The binder covers a patch of β-strands and adjoining loops on TsaE, a bacterial protein involved in threonylcarbamoyladenosine modification of tRNA.

Target: MFVWQRYILKIELADFHKTEALGGELAVLVDEGGLVFLQGDLGTGKTTLCRGLLRSLGYLGAVKSPTFTLIEPYLIGDRSVIHFDLYRLGYPEELHYLGVEEYFETTSLCVIEWPERGYGFLPQQDLVVSLAYKNSLERTALITSFSSKGARVLQQLETFQERIN

Starting binder: QSERFDIDVSEAGSDDAIDLLEALKEMAKELDEDSEEAEEAEEFLNALIEIYKELEKEGGSKSELQSVLTIGLDLYMKFKQKVQQKNQ

Structure prediction before any mutation:
Amino acid sequence: MFVWQRYILKIELADFHKTEALGGELAVLVDEGGLVFLQGDLGTGKTTLCRGLLRSLGYLGAVKSPTFTLIEPYLIGDRSVIHFDLYRLGYPEELHYLGVEEYFETTSLCVIEWPERGYGFLPQQDLVVSLAYKNSLERTALITSFSSKGARVLQQLETFQERIN
Amino acid sequence: QSERFDIDVSEAGSDDAIDLLEALKEMAKELDEDSEEAEEAEEFLNALIEIYKELEKEGGSKSELQSVLTIGLDLYMKFKQKVQQKNQ
Repeated sequence: MFVWQRYILKIELADFHKTEALGGELAVLVDEGGLVFLQGDLGTGKTTLCRGLLRSLGYLGAVKSPTFTLIEPYLIGDRSVIHFDLYRLGYPEELHYLGVEEYFETTSLCVIEWPERGYGFLPQQDLVVSLAYKNSLERTALITSFSSKGARVLQQLETFQERIN
Repeated sequence: QSERFDIDVSEAGSDDAIDLLEALKEMAKELDEDSEEAEEAEEFLNALIEIYKELEKEGGSKSELQSVLTIGLDLYMKFKQKVQQKNQ
């Protein structure tokens, strides 16, 4: 971890278990709500991260990206996580017609794969997690903060690399 | 009908990528001079330039280097949209 701890953090993920563990760190947002954008090419671990988050909250069912349905809500006790996948979004204005604004007005934790497909019609995110291939097995996460909530998550993550090594 | 984007700009070498990030920084400054939002965008883009340089030094993969460029473009676009909303 080497740069701008307030704004940007780099994490090395040795395998998919570490990607799931990173997802679990986002659970801190579930009680007050938040918006997390997940970026990265196919296979970098966006859905794996979401699975880790949901597992950390006690969800035991299958976790698949809602690529065709766009939106998959999860209610775990009284906690709400909403998983979006915008890969198949035809144009950003569809978000308005789908009524997604209602999800952003709650205390839900919203996690959006392929957020770039919706730019112009998404609110200000708290975090961006960008996943990249380091090689065939390993991944790199670049995590950027855009709010005070996001900054608190980055501060929590300052020891994460040591904890997963 | 969607437009295909077939151009990958990540392979031109480090000077071109850093030049792009520097250009985004200058464009952000010109959009909304002296605002807190412009200063934040500049700080983020400066941090991205430093990360790019460090990844290159460490032998970072194409995917890692492309990720930094993608983040930079996304940051600039969000800043530009924010300025446009502020002018309404």

All structures and effects come from comparing computed models, not from measurement. Each design is compared with the reference, the best binder so far. Substitutions are in the binder, and the residues they contact are the target's.

## Design 1

Problem: Phe44 packs against Tyr7 and Phe146. Would you expect changing phenylalanine 44 to tyrosine to destabilise the complex?

Solution: No, predicted stability stays about the same, and the reference stands. Tyr44 still touches Tyr7 but trades Phe146 for a hydrogen bond to the Ser145 backbone, apparently an even exchange.

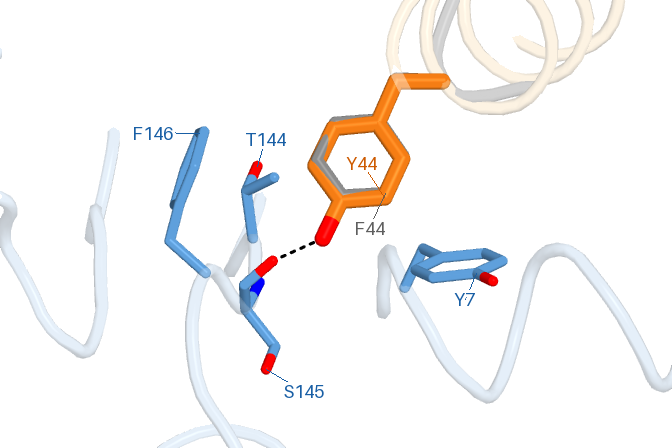
Phenylalanine 44 (old, gray) to tyrosine (new, orange), with target Tyr7, Ser145 and Phe146 (blue). In every panel, a dashed line is a polar contact in that particular model; a bond that most other predictions lack is treated as absent in the text.

## Design 2

Problem: Ser61 hydrogen-bonds to the Tyr133 backbone, Ser67 grazes Ser130, and Asp74 bonds to Gln39 and Tyr119. With serine 61 to isoleucine, serine 67 to threonine and aspartate 74 to glutamate, would binding remain the same?

Solution: No, predicted binding decreases, and no reliable pose emerges. Isoleucine lacks serine's hydroxyl, but any of the three could be responsible.

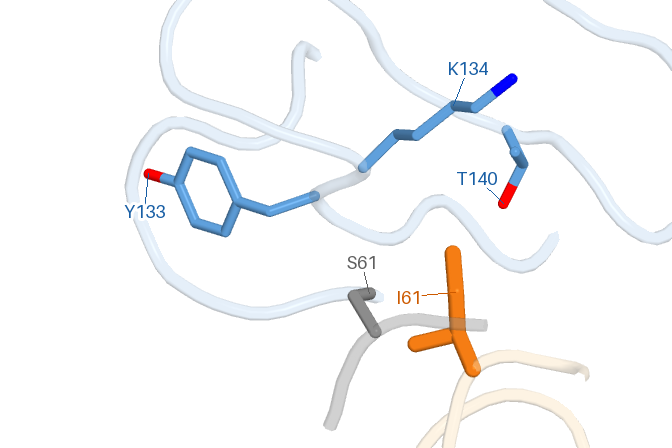
Serine 61 to isoleucine, with target Tyr133, Lys134 and Thr140.

## Design 3

Problem: Leu75 rests against Phe146. For leucine 75 to lysine, which way does binding move, if at all?

Solution: Downward: modelled binding deteriorates, leaving the pose uncertain. A charged side chain probably suits this hydrophobic contact poorly.

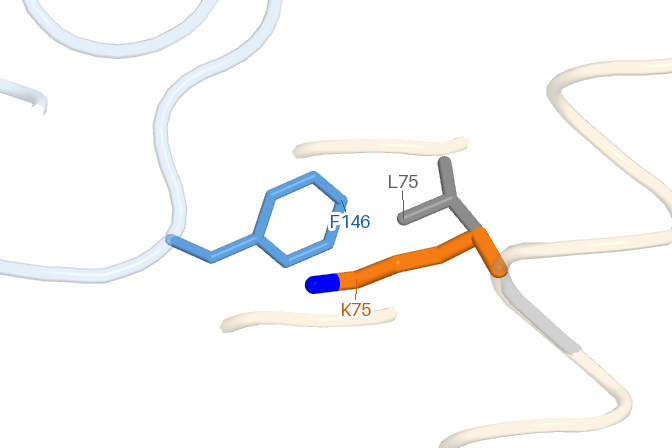
Leucine 75 to lysine, overlaid on the reference pose beside target Phe146.

## Design 4

Problem: Ala47 touches Trp4. What happens to affinity on changing alanine 47 to glutamine?

Solution: Predicted affinity rises sharply, making this the reference. Gln47 packs against Tyr7 and hydrogen-bonds to the backbone of Gln5, Tyr7 and Ile8. Its amide, both donor and acceptor, likely satisfies backbone groups that a methyl cannot.

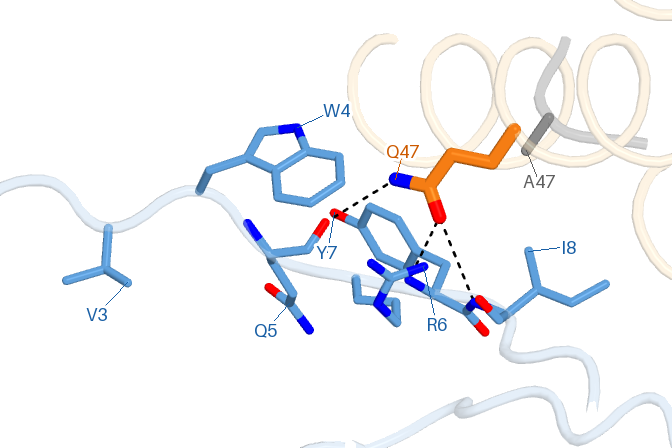
Alanine 47 to glutamine, with target Val3 through Ile8.

## Design 5

Problem: Glu43 contacts Trp4 and Tyr7, Gln47 makes those backbone bonds, and Ser63 bonds to the Tyr133 backbone. True or false: glutamate 43 to tyrosine, glutamine 47 to leucine and serine 63 to glycine together weaken binding.

Solution: True, predicted binding is much weaker, with no dependable pose. Losing the amide is a plausible cause, though the other substitutions may contribute.

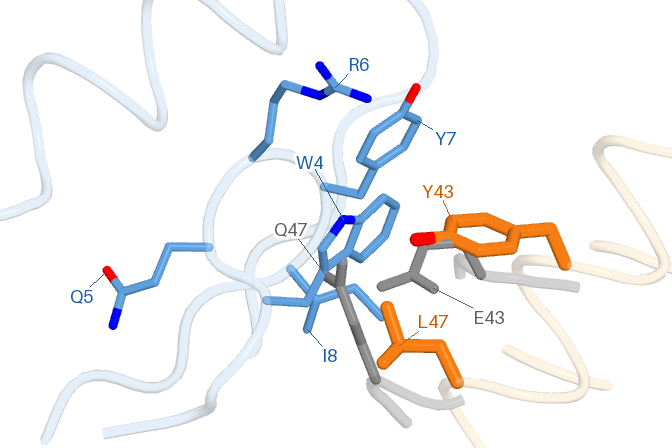
Glutamine 47 to leucine and glutamate 43 to tyrosine, with target Trp4 through Ile8.

## Design 6

Problem: Phe44 touches Tyr7, Thr144 and Phe146, Thr70 has no lasting contact, and Lys78 bonds to Gln125. Would phenylalanine 44 to arginine, threonine 70 to alanine and lysine 78 to serine destabilise the complex?

Solution: No, the complex is likely stabilised, and this becomes the reference. The pose shifts: Arg44 hydrogen-bonds to Thr144 and the Ser145 backbone, Ser78 bonds to Gln124 and touches Phe146, and Ala70 grazes Gln39. The new polar pairings may help, but no single substitution can be credited.

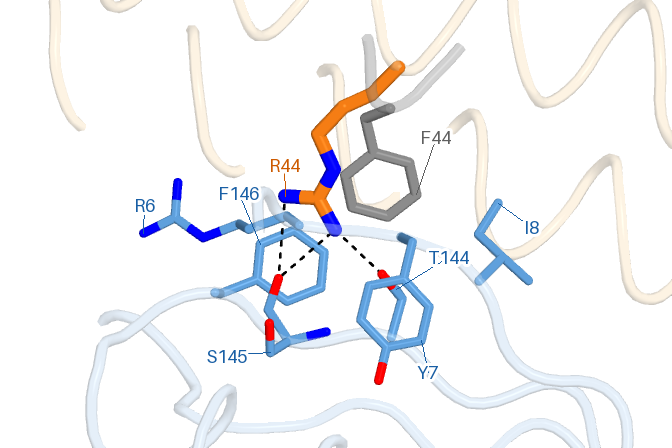
Phenylalanine 44 to arginine, with target Arg6, Tyr7, Thr144 and Ser145.

## Design 7

Problem: Glu64 lies against Ala132 and Lys134 and bonds to Thr140, while Ile71 packs against Ser130 and Leu142. With glutamate 64 to serine and isoleucine 71 to phenylalanine, would binding remain the same?

Solution: No, computed binding drops steeply, and the binder finds no convincing placement. Serine may be too short, the ring too bulky, or both.

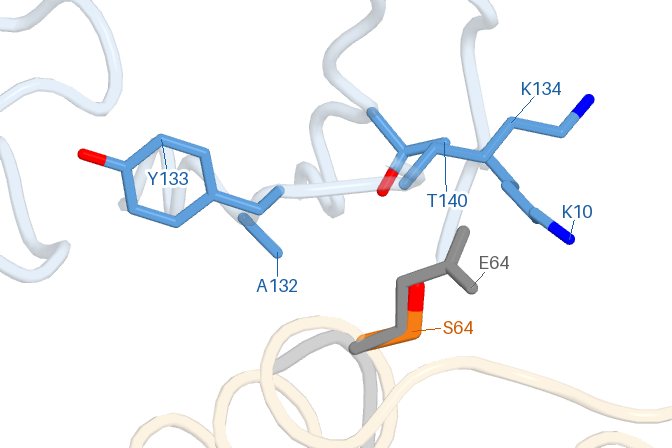
Glutamate 64 to serine, overlaid on the reference pose near target Ala132, Lys134 and Thr140.

## Design 8

Problem: Ser61 hydrogen-bonds to the Tyr133 backbone. For serine 61 to tyrosine, indicate the direction of any change in binding.

Solution: Downward: predicted binding deteriorates. Tyr61 leans on Lys134, which apparently does not repay the lost bond.

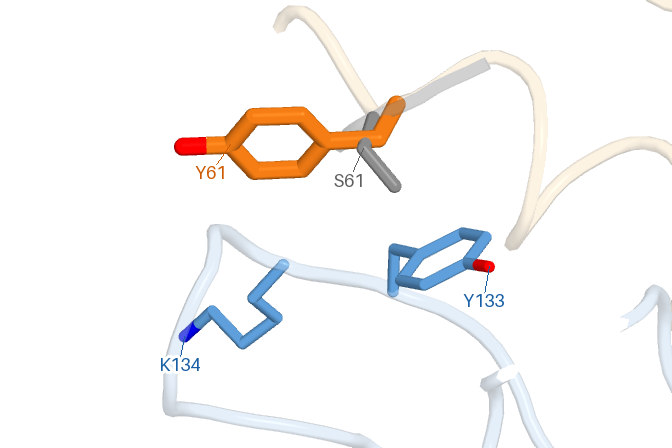
Serine 61 to tyrosine, with target Tyr133 and Lys134.

## Design 9

Problem: Leu73 touches Tyr119, and Leu75 touches Phe146. What happens to affinity with leucine 73 to arginine and leucine 75 to valine?

Solution: Predicted affinity holds roughly steady, so the reference stays. Arg73 makes no lasting contact, while Val75 still meets Phe146, suggesting that a smaller hydrophobic residue suffices.

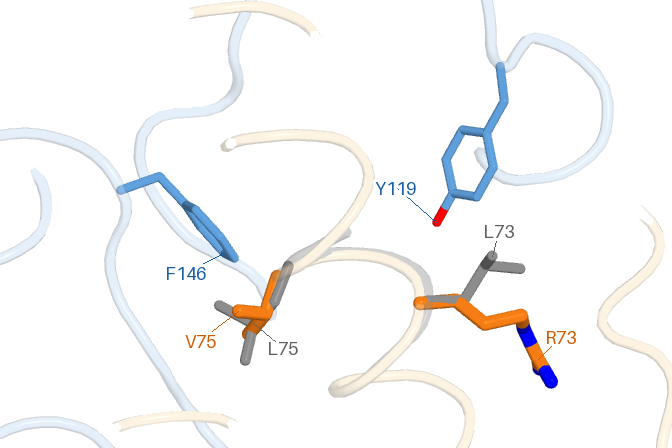
Leucine 73 to arginine and leucine 75 to valine, with target Tyr119 and Phe146.

## Design 10

Problem: Gln66 has no stable contact, while Asp74 bonds to Gln39 and Tyr119 and touches Val128. True or false: glutamine 66 to asparagine with aspartate 74 to alanine weakens binding.

Solution: False, predicted binding strengthens, giving a new reference. Asn66 stays clear, Ala74 only brushes the target, and the binder's Ala70 backbone now bonds to Gln39. Burying a carboxylate may cost more than its bonds return, though neither substitution is tested alone.

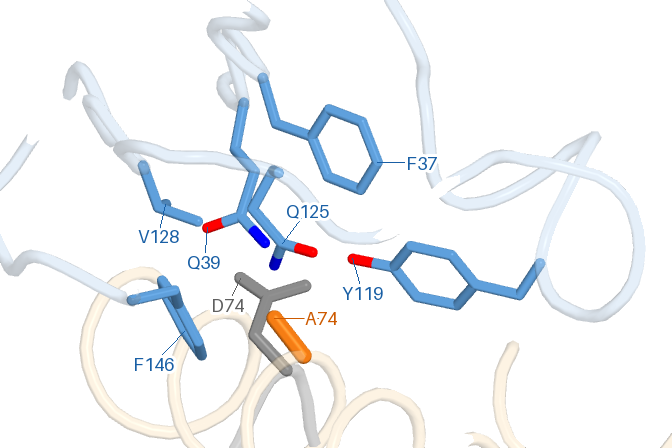
Aspartate 74 to alanine, with target Gln39, Tyr119 and Val128.

## Design 11

Problem: Glu43 bonds to Tyr7, Leu55 grazes Lys10, and Glu64 bonds to Thr140. Would glutamate 43 to aspartate, leucine 55 to phenylalanine and glutamate 64 to leucine destabilise the complex?

Solution: Yes, it is likely destabilised. Asp43 loses Tyr7, Phe55 meets Lys10 and Leu142, and Leu64 touches Thr140 and Leu142. The added packing seemingly cannot replace the hydrogen bonds.

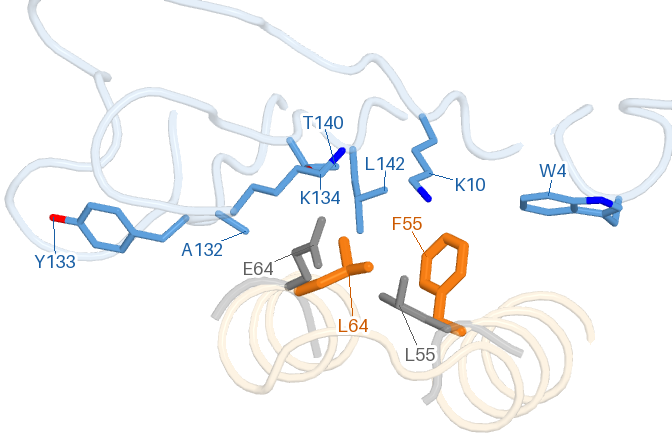
Glutamate 64 to leucine and leucine 55 to phenylalanine, with target Lys10, Thr140 and Leu142.

## Design 12

Problem: Glu43 bonds to Tyr7, Ser67 bonds to Ser130, and Ile71 packs against Ser130 and Leu142. With glutamate 43, serine 67 and isoleucine 71 each changed to alanine, would binding remain the same?

Solution: No, modelled binding decreases. The alanines make glancing contact at most, and binder Arg44 loses its bond to Thr144. The shorter side chains probably loosen the fit.

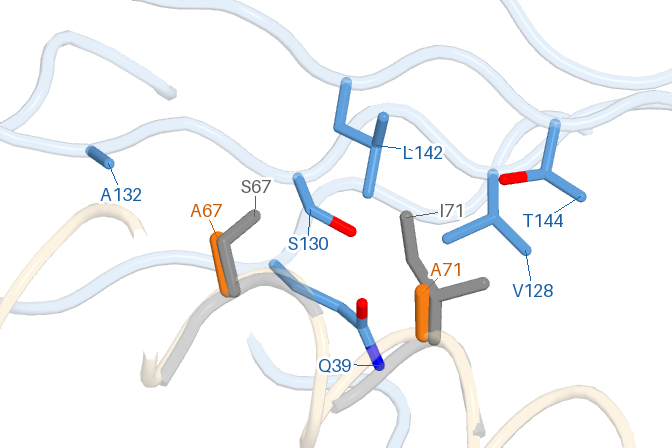
Isoleucine 71 and serine 67 to alanine, with target Ser130, Ala132 and Leu142.

## Design 13

Problem: Ser67 hydrogen-bonds to Ser130. For serine 67 to alanine alone, which way does binding move, if at all?

Solution: Predicted binding shows no clear change, and the reference keeps its serine. Ala67 packs against Leu142 instead, so design 12's loss more likely involves binder positions 43 or 71.

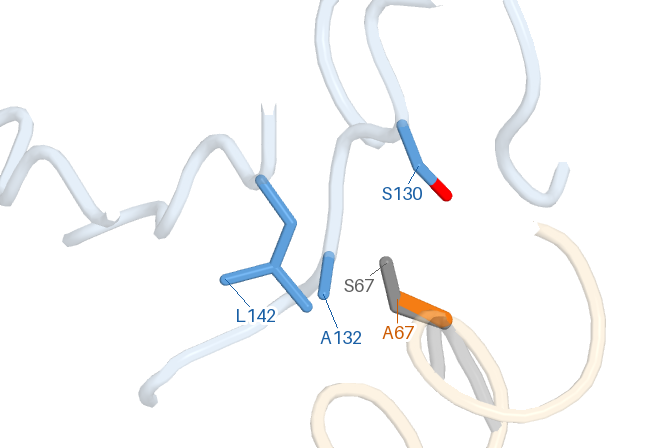
Serine 67 to alanine, with target Ser130, Ala132 and Leu142.

## Design 14

Problem: Leu55 grazes Lys10, Glu64 bonds to Thr140, and Lys82 touches Gln124. What happens to affinity with leucine 55 to arginine, glutamate 64 to leucine and lysine 82 to leucine?

Solution: Predicted affinity falls sharply. The binder docks differently, with Arg55 and Leu64 against Asp78, and Leu82 against Thr69. Arg55's new salt bridge apparently cannot compensate for the original interface.

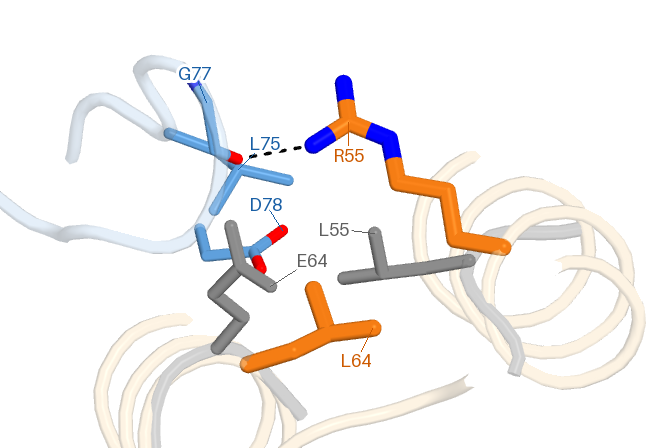
Glutamate 64 to leucine and leucine 55 to arginine, with the reference overlaid on the new pose near target Leu75, Gly77 and Asp78.

## Design 15

Problem: Gly13 has no lasting contact, and Ile71 packs against Ser130 and Leu142. True or false: glycine 13 to proline with isoleucine 71 to alanine weakens binding.

Solution: True, predicted binding weakens. Pro13 stays clear, and Ala71 hardly reaches the target. Lost packing is the likelier cause, although proline could alter the binder's loop.

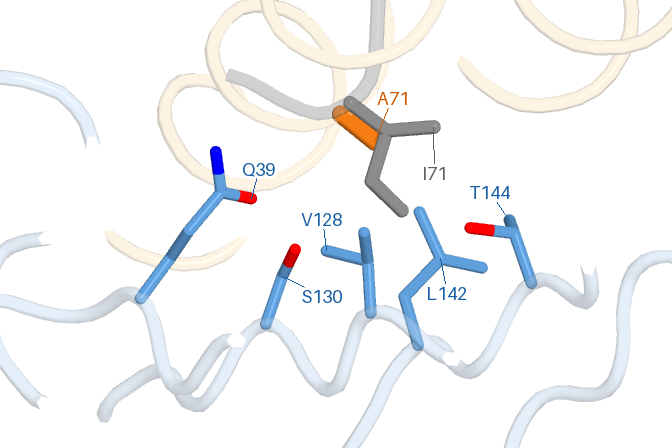
Isoleucine 71 to alanine, with target Ser130, Leu142 and Thr144.

## Design 16

Problem: Phe5 makes no consistent target contact. Would phenylalanine 5 to alanine destabilise the complex?

Solution: No, predicted stability barely shifts, and the reference stands. Ala5 also lies outside the interface, which probably explains the tolerance.

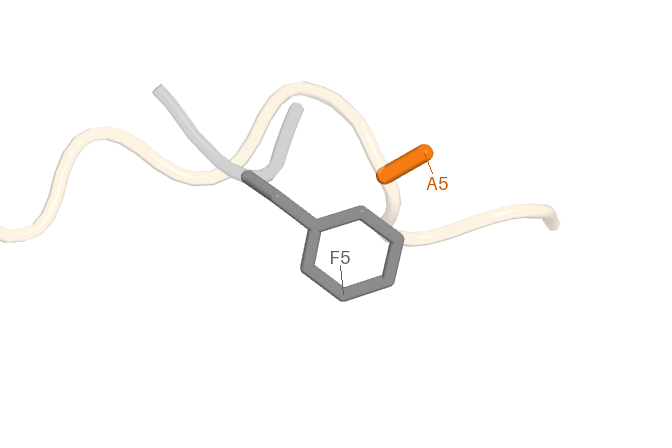
Phenylalanine 5 to alanine, with the reference overlaid on the new pose and no target residue close enough to draw.

## What the target wants

Design 10 is the best overall, carrying the substitutions from designs 4, 6 and 10. It has a confidently modelled interface and far better predicted binding than the start.

Final binder: QSERFDIDVSEAGSDDAIDLLEALKEMAKELDEDSEEAEEAEERLNQLIEIYKELEKEGGSKSELNSVLAIGLALYMSFKQKVQQKNQ

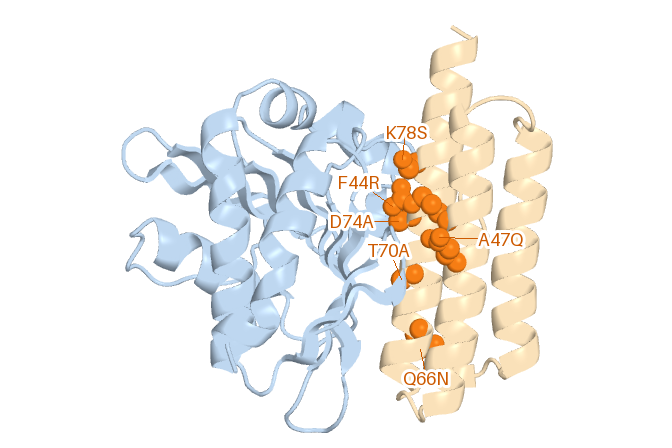
The final complex, with the target pale blue, the binder pale orange and substituted side chains as orange spheres.

On the binder's second helix, the predictions favor glutamine at 47, the only gain isolated to one substitution, although the final model retains its Tyr7 packing rather than its backbone bonds. Beside it, Glu43 reaches Tyr7 and Arg44 bonds to Thr144 and Ser145.

In the following loop and third helix, they favor a small hydrogen-bonding residue at 61, glutamate at 64 for Thr140, isoleucine at 71 for Leu142, and leucine or valine at 75 for Phe146. Small side chains at 70, 74 and 78 belong to improving combinations, while 67 accepts serine or alanine.

The predictions argue against lysine at 75 and bulk at 61. Replacing Glu43, Glu64 or Ile71 also looks risky, though that evidence comes only from combined substitutions.